Side-chain swaps in a nanobody against NrdH-redoxin

The target was an archaeal NrdH-redoxin, with this sequence: MKVRIYTTPRCPKCKILKKFLARKGIQFEELNLEDSDVAAELIMRDVFDLTTPILEIGEKLYLEDDLFNNDELNVEKLERILK

The starting nanobody, numbered sequentially along its chain: QVQLQESGGGLVQAGGSLRLSCAASERAEGMPAVGWFRQGPGKEREFAAAINLKGGLTYYADSVKGRFTISRDNDKNTVYLQMNSLKPDDTAVYYCAAKFKYWSTQKWTLFKDLYWGQGTQVTVSS

The predicted pose of the binder on its target:
Amino acid sequence: MKVRIYTTPRCPKCKILKKFLARKGIQFEELNLEDSDVAAELIMRDVFDLTTPILEIGEKLYLEDDLFNNDELNVEKLERILK
Amino acid sequence: QVQLQESGGGLVQAGGSLRLSCAASERAEGMPAVGWFRQGPGKEREFAAAINLKGGLTYYADSVKGRFTISRDNDKNTVYLQMNSLKPDDTAVYYCAAKFKYWSTQKWTLFKDLYWGQGTQVTVSS
Repeated sequence: MKVRIYTTPRCPKCKILKKFLARKGIQFEELNLEDSDVAAELIMRDVFDLTTPILEIGEKLYLEDDLFNNDELNVEKLERILK
Repeated sequence: QVQLQESGGGLVQAGGSLRLSCAASERAEGMPAVGWFRQGPGKEREFAAAINLKGGLTYYADSVKGRFTISRDNDKNTVYLQMNSLKPDDTAVYYCAAKFKYWSTQKWTLFKDLYWGQGTQVTVSS
């Protein structure tokens, strides 16, 4: 299962998500969206709202508003996605 | 299956303009976005600009922002790249690309599974 996190510098929600995945023992690749080549991976999949973090599991993308309720991580949803 | 054909490349002096075209062999339905990429001498292929075909939203690499404009004509299945204020560093083979099945079991490789055109050469003389 391929896991990628698309992040930007100075992103508190990105930090929260990474800590959650690390505590679950999930290995992931971190990709910096300030690199336009990295952003193009999402843009060419018709994701033009690049609010971070964005989580990729396998072939599926989960956008920032899928992962957080306001500023709080949606732990219940993430546990279902990762199960 | 979709075929992409670039045209409009050529030789131009610095400060000049060129307009590239990317024609698709079929209707753009099912191709949500089209992008322009480029590969300069001795460099890796890099992203330049993209447009989503339904909404017309655009995204530009910082290196071309303000100088290049991407647009679409969905009736002709064609995407355009207007390149203004060209610099010698813009010299490259320009490729259009559309989404293709994304899959890799090897090293993480950007731009894998995009469907590519054959490319058009742009040369900007100093």

All structures and outcomes described here were computed, and none was measured in an experiment.

The first mutant changed binder Leu57 to Ala in CDR2 and Leu114 to Arg in CDR3, and it scored far below the starting design, which remained the template. Leu57 had rested against target Phe48, and Leu114 against target Met44. The mutant could not be placed reliably on the target. Alanine shortens one nonpolar contact and arginine brings a charge to the other, so either swap might have been responsible.

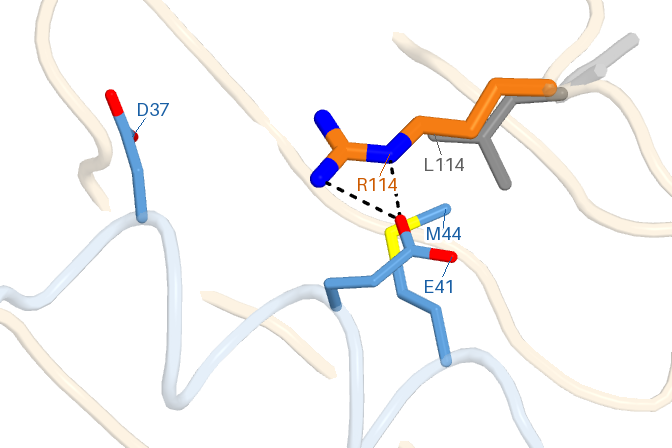
Leu114 to Arg near target Asp37, Glu41 and Met44, with the old side chain in gray, the new one in orange and target residues in blue. The close-ups each come from a single predicted structure, whose polar contacts are dashed; the discussion ignores those that don't recur across predictions.

Leu57 to Ser, paired with Trp108 to Tyr, was strongly disfavored by the calculation. In the template, Leu57 met target Phe48, while Trp108 in CDR3 lay against target Lys2 and Arg4. No dependable binding geometry emerged. Serine is a small, polar partner for a phenyl ring, and tyrosine offers less surface than tryptophan, but the two effects could not be separated.

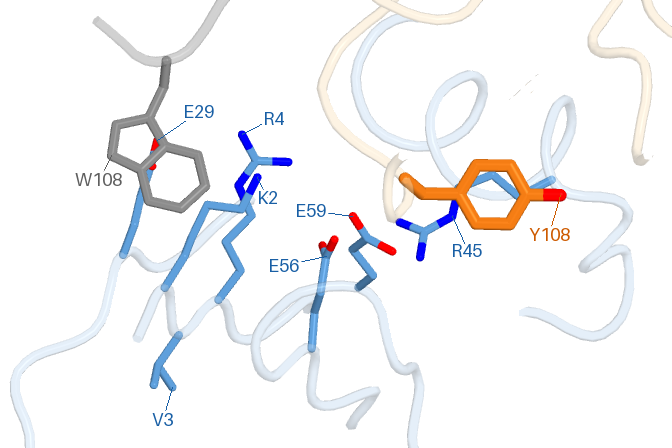
Trp108 to Tyr, overlaid on the template's pose, with target Lys2, Arg4 and their neighbors.

Swapping Tyr59 to Phe and Leu110 to His gave a much poorer predicted binder. Tyr59, in CDR2, had covered a nonpolar patch formed by target Ala39, Ile43, Phe48 and Leu50. Leu110, in CDR3, had touched target Asp37 and Glu41. The mutant's position on the target was uncertain. Phenylalanine lacks only the hydroxyl of tyrosine, but with histidine introduced alongside it, the loss could not be assigned to that group.

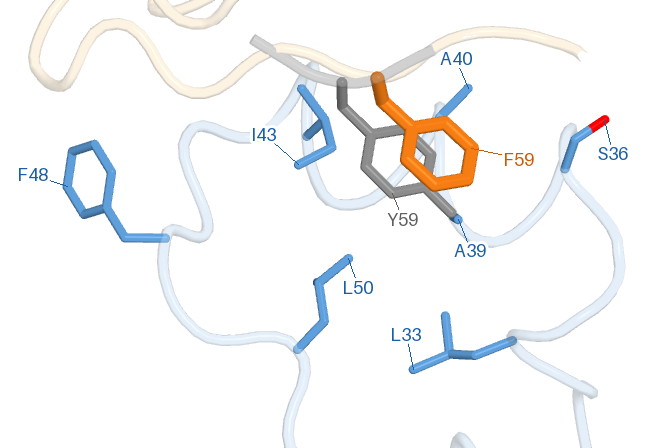
Tyr59 to Phe among target residues including Ala39, Ile43, Phe48 and Leu50.

The single swap Ala33 to Val, in CDR1, ranked higher than the template. Alanine had reached only target Phe48, whereas valine kept that contact and also met Met44 and Asp46. Its two additional methyl groups probably filled spare room between these residues and buried more nonpolar surface. This mutant became the template.

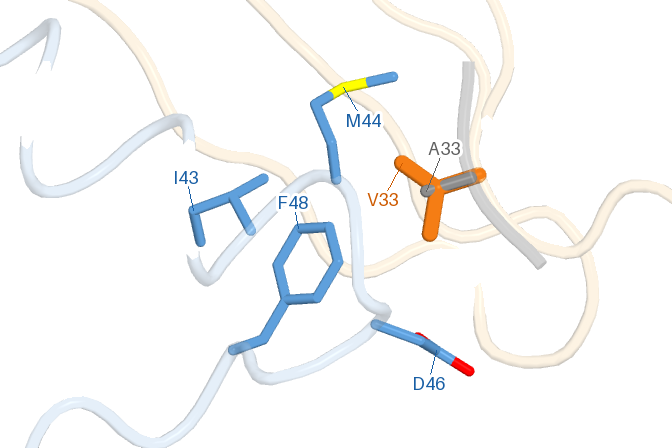
Ala33 to Val beside target Ile43, Met44, Asp46 and Phe48.

A mutant carrying Leu57 to Phe and Tyr59 to His scored far below the new template. Phe57 still lay against target Phe48, as leucine had. His59 retained target Ile43 and Phe48 but lost Ala39 and Leu50. The smaller, more polar ring seemed to cover the patch less well, although a cost from the bulkier Phe57 could not be excluded.

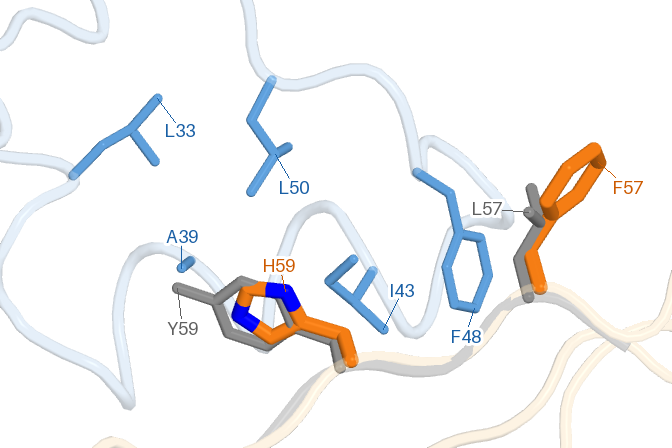
Tyr59 to His and Leu57 to Phe, with target Leu33, Ala39, Ile43, Phe48 and Leu50.

Together, Gly35 to Gln in CDR1 and Thr109 to Asn in CDR3 were predicted to be very harmful. Gly35 had only grazed target Met44, and Thr109 had been similarly marginal to Glu41. The calculation found no convincing complex, and such faint contacts did little to explain why. One possibility is that glutamine needed space that was available only because glycine has no side chain.

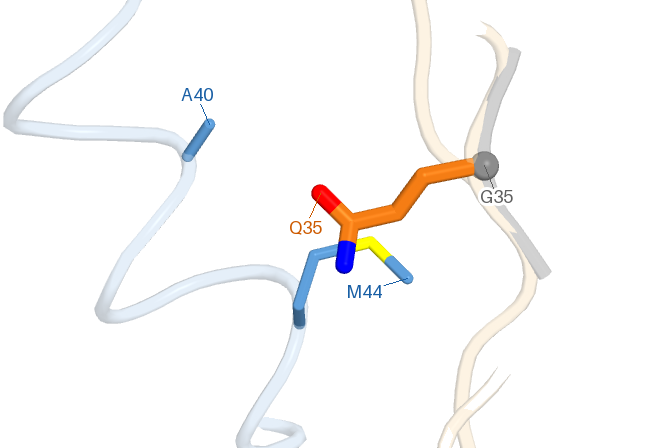
Gly35 to Gln, overlaid on the template's pose, near target Ala40 and Met44.

Val33 to Trp ranked far lower than the template. Valine had sat among target Met44, Asp46 and Phe48, and with tryptophan there the nanobody had no well-defined placement. Taken with the earlier gain over alanine, this suggested a cavity of limited size, able to hold a small branched side chain but not an indole ring.

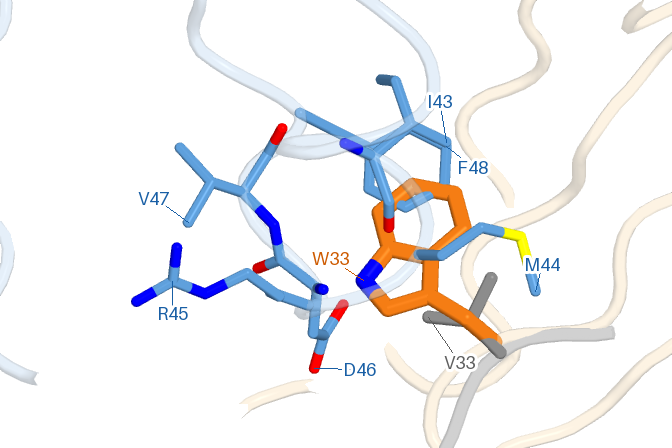
Val33 to Trp, overlaid on the template's pose, with target residues Ile43 through Phe48.

Leu114 to Arg, now on its own, was heavily disfavored by the calculation. Leucine had lain against target Met44. In the mutant the nanobody docked differently, and Arg114 formed a salt bridge with target Asp46 and touched Phe48. The new ion pair evidently did not make up for giving up the original arrangement, which suggested that position 114 was better served by a nonpolar side chain on Met44. This swap might also have been enough to account for the first mutant's result.

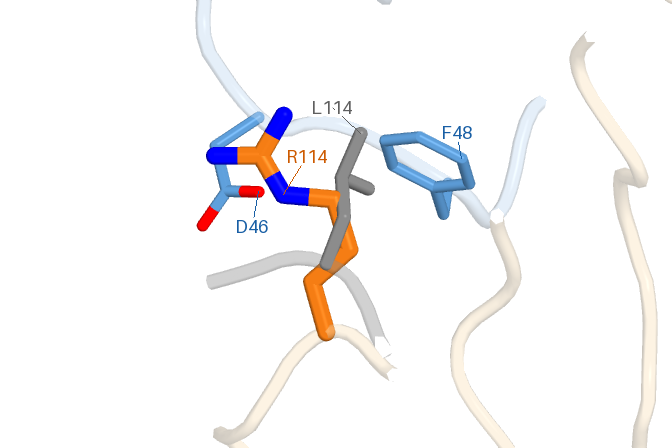
Leu114 to Arg with target Asp46 and Phe48, the old binder overlaid on the new pose.

With Tyr59 to Pro and Thr105 to Gly, the nanobody was a far poorer predicted binder. Tyr59 had spanned the target patch from Ala39 to Leu50, while Thr105, in CDR3, had made no consistent contact with the target. The resulting complex was too uncertain to interpret. Proline removes the aromatic ring and a backbone hydrogen-bond donor, making it the likelier cause, though glycine could also have loosened CDR3.

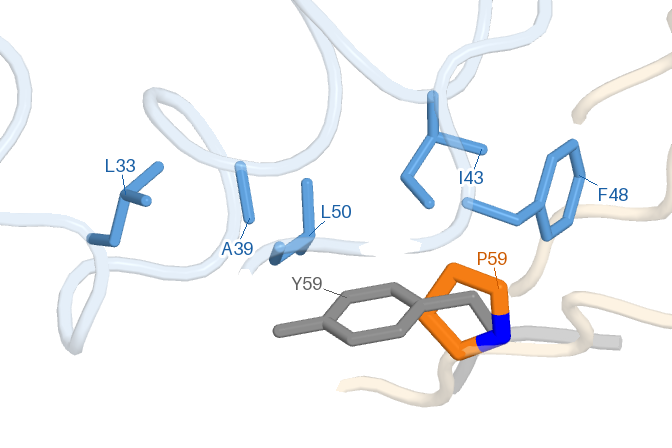
Tyr59 to Pro, overlaid on the template's pose, near target Ala39, Ile43, Phe48 and Leu50.

Thr58 to Met in CDR2, combined with Leu110 to Val, scored well below the template, a large loss. Thr58 had just brushed target Phe48, and Leu110 in this template rested on target Asp37. No reliable docking was obtained. The shorter valine may have failed to reach the target, or methionine may have disturbed the stretch between binder Leu57 and Tyr59; the contacts did not settle the matter.

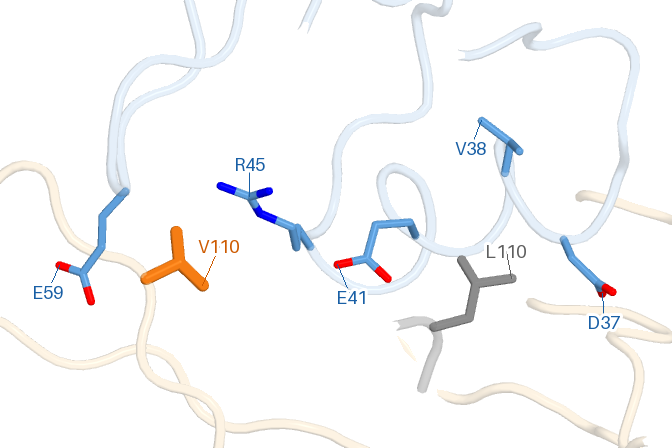
Leu110 to Val, overlaid on the template's pose, with target Asp37, Glu41, Arg45 and their neighbors.

Leu110 to Tyr together with Leu114 to Met scored above the template. The nanobody shifted on the target. Where Leu110 had touched target Asp37, Tyr110 lay along Arg45 and hydrogen-bonded to its backbone. Met114 preserved the contact that leucine had made with target Met44. A tyrosine can lay its ring against an arginine side chain while offering a hydroxyl for bonding, and methionine is nonpolar and flexible enough to adapt to a shift. Both features may have helped, but neither swap was tested alone. Both were carried forward with Val33 as the new template.

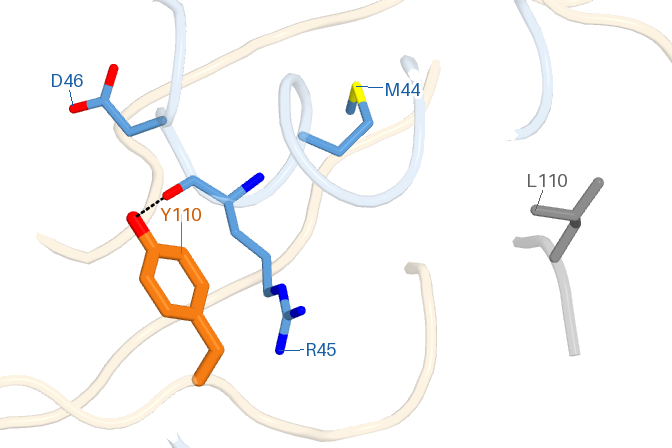
Leu110 to Tyr with target Met44, Arg45 and Asp46, the old binder overlaid on the new pose.

The pair Asn52 to Asp and Tyr110 to Arg ranked far lower than this template. Asn52, in CDR2, had hydrogen-bonded to target Asp46 and touched Phe48, while Tyr110 had engaged target Arg45. The mutant lacked a trustworthy placement. Each swap put a charge next to a like charge on the target, aspartate by Asp46 and arginine by Arg45, so repulsion at either site was a plausible cause. Aspartate also lacks the amide group that lets asparagine donate a hydrogen bond.

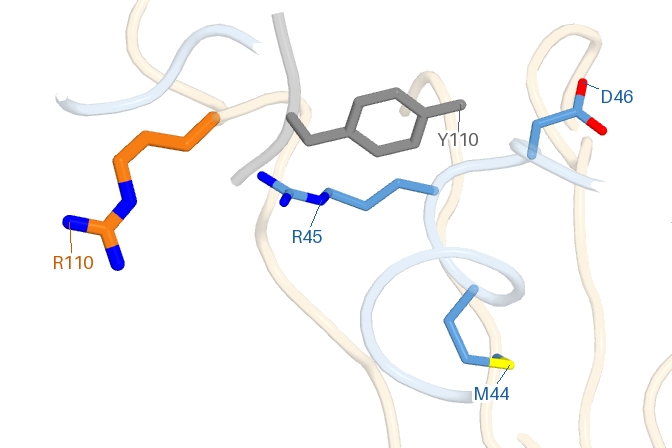
Tyr110 to Arg, overlaid on the template's pose, beside target Met44, Arg45 and Asp46.

The calculation judged Ile51 to Pro, in CDR2, to be severely harmful. Isoleucine had been at the very edge of contact with target Phe48, yet the mutant had no clear binding mode. So slight a contact was unlikely to explain the loss. More probably, proline distorted the backbone that positioned the neighboring binder residue Asn52 and the rest of the loop.

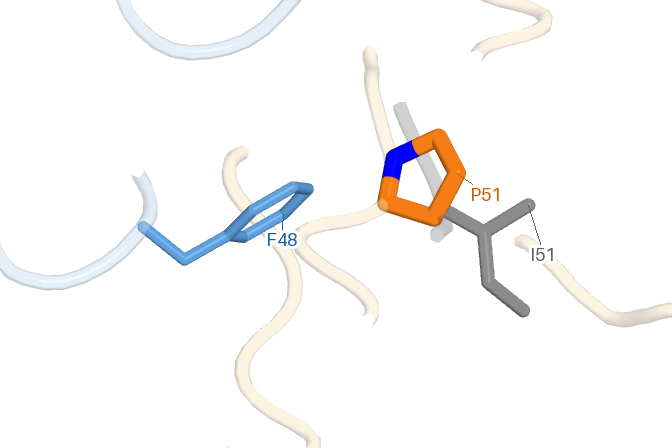
Ile51 to Pro, overlaid on the template's pose, with target Phe48.

Thr58 to Val with Ala98 to Thr, in CDR3, was predicted to be harmless, ranking about level with the template. Position 58 only skimmed target Phe48 both before and after, and the same held for position 98 and target Met44. Valine has nearly the shape of threonine, and threonine is only modestly larger than alanine, so these peripheral sites apparently absorbed the changes. The swaps were not kept.

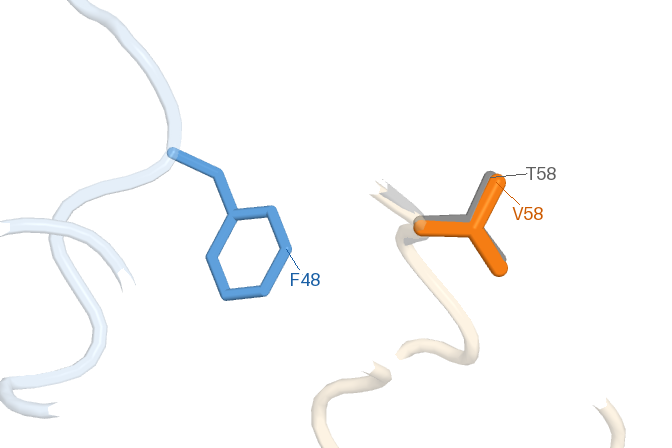
Thr58 to Val near target Phe48.

Val34 to Leu, in CDR1, scored about the same as the template. Both side chains left the residue in only glancing contact with target Met44. This position generally faces the nanobody's core, where one aliphatic residue can often replace another with little effect on the binding surface. The template kept its valine.

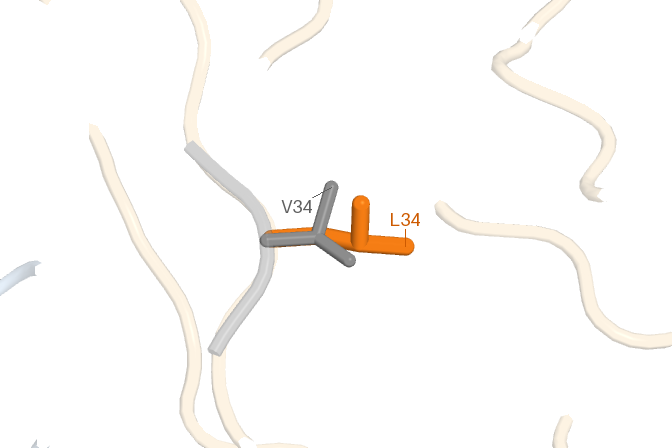
Val34 to Leu, with no target residue close enough to be drawn.

Tyr59 to Trp made a much poorer predicted binder. Tyrosine had fitted against target Ala39, Ile43, Phe48 and Leu50, whereas the tryptophan mutant could not be positioned with any certainty. Because this swap came alone, it showed that an aromatic ring was not sufficient here. The site may depend on tyrosine's particular shape and hydroxyl, which would also fit the losses in the double mutants containing phenylalanine, histidine or proline at this position.

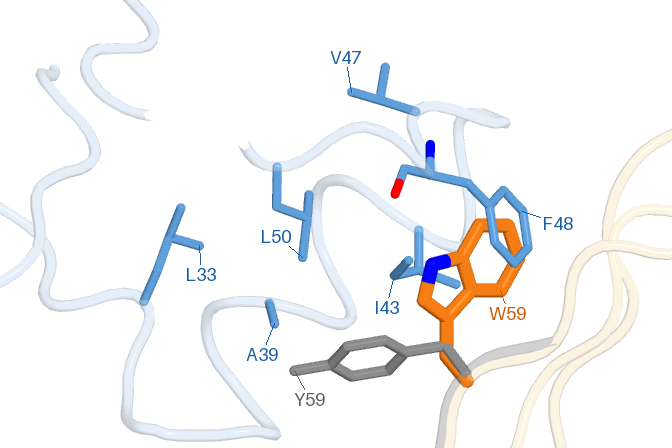
Tyr59 to Trp, overlaid on the template's pose, among target residues including Ala39, Ile43, Phe48 and Leu50.

The best design overall carried Ala33 to Val, Leu110 to Tyr and Leu114 to Met. It ranked far higher than the starting nanobody, and its interface was predicted with confidence. Its sequence was: QVQLQESGGGLVQAGGSLRLSCAASERAEGMPVVGWFRQGPGKEREFAAAINLKGGLTYYADSVKGRFTISRDNDKNTVYLQMNSLKPDDTAVYYCAAKFKYWSTQKWTYFKDMYWGQGTQVTVSS

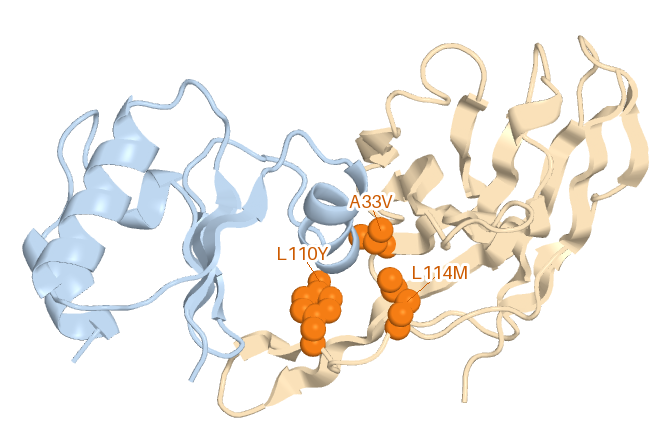
The whole final complex, with the target in pale blue, the binder in pale orange and the side chains that differ from the start as orange spheres.

The predictions favored a binder that covered the target's helical face from Asp37 to Arg45 and the following loop, with mainly nonpolar contacts around Met44 and Phe48. On the binder, that meant a small branched side chain such as valine at 33, tyrosine at 59 on the Ala39, Ile43, Phe48 and Leu50 patch, and leucine or methionine at 114 against Met44. Tyrosine at 110, bonded to the target's Arg45 backbone, was favored in combination with Met114. Binder Leu57 on Phe48 and Asn52 bonded to Asp46 were best left in place, though each was changed only in double mutants. Binder Pro32, Lys99 and the framework residues Phe37 and Phe47 completed the interface but were never varied.

The predictions argued against tryptophan at 33 or 59, proline at 51, and arginine at 114, even though that arginine found a salt bridge. Less directly, they argued against placing like charges beside target Asp46 and Arg45. Conservative swaps at the peripheral binder positions 34, 58 and 98 were tolerated but brought no predicted gain.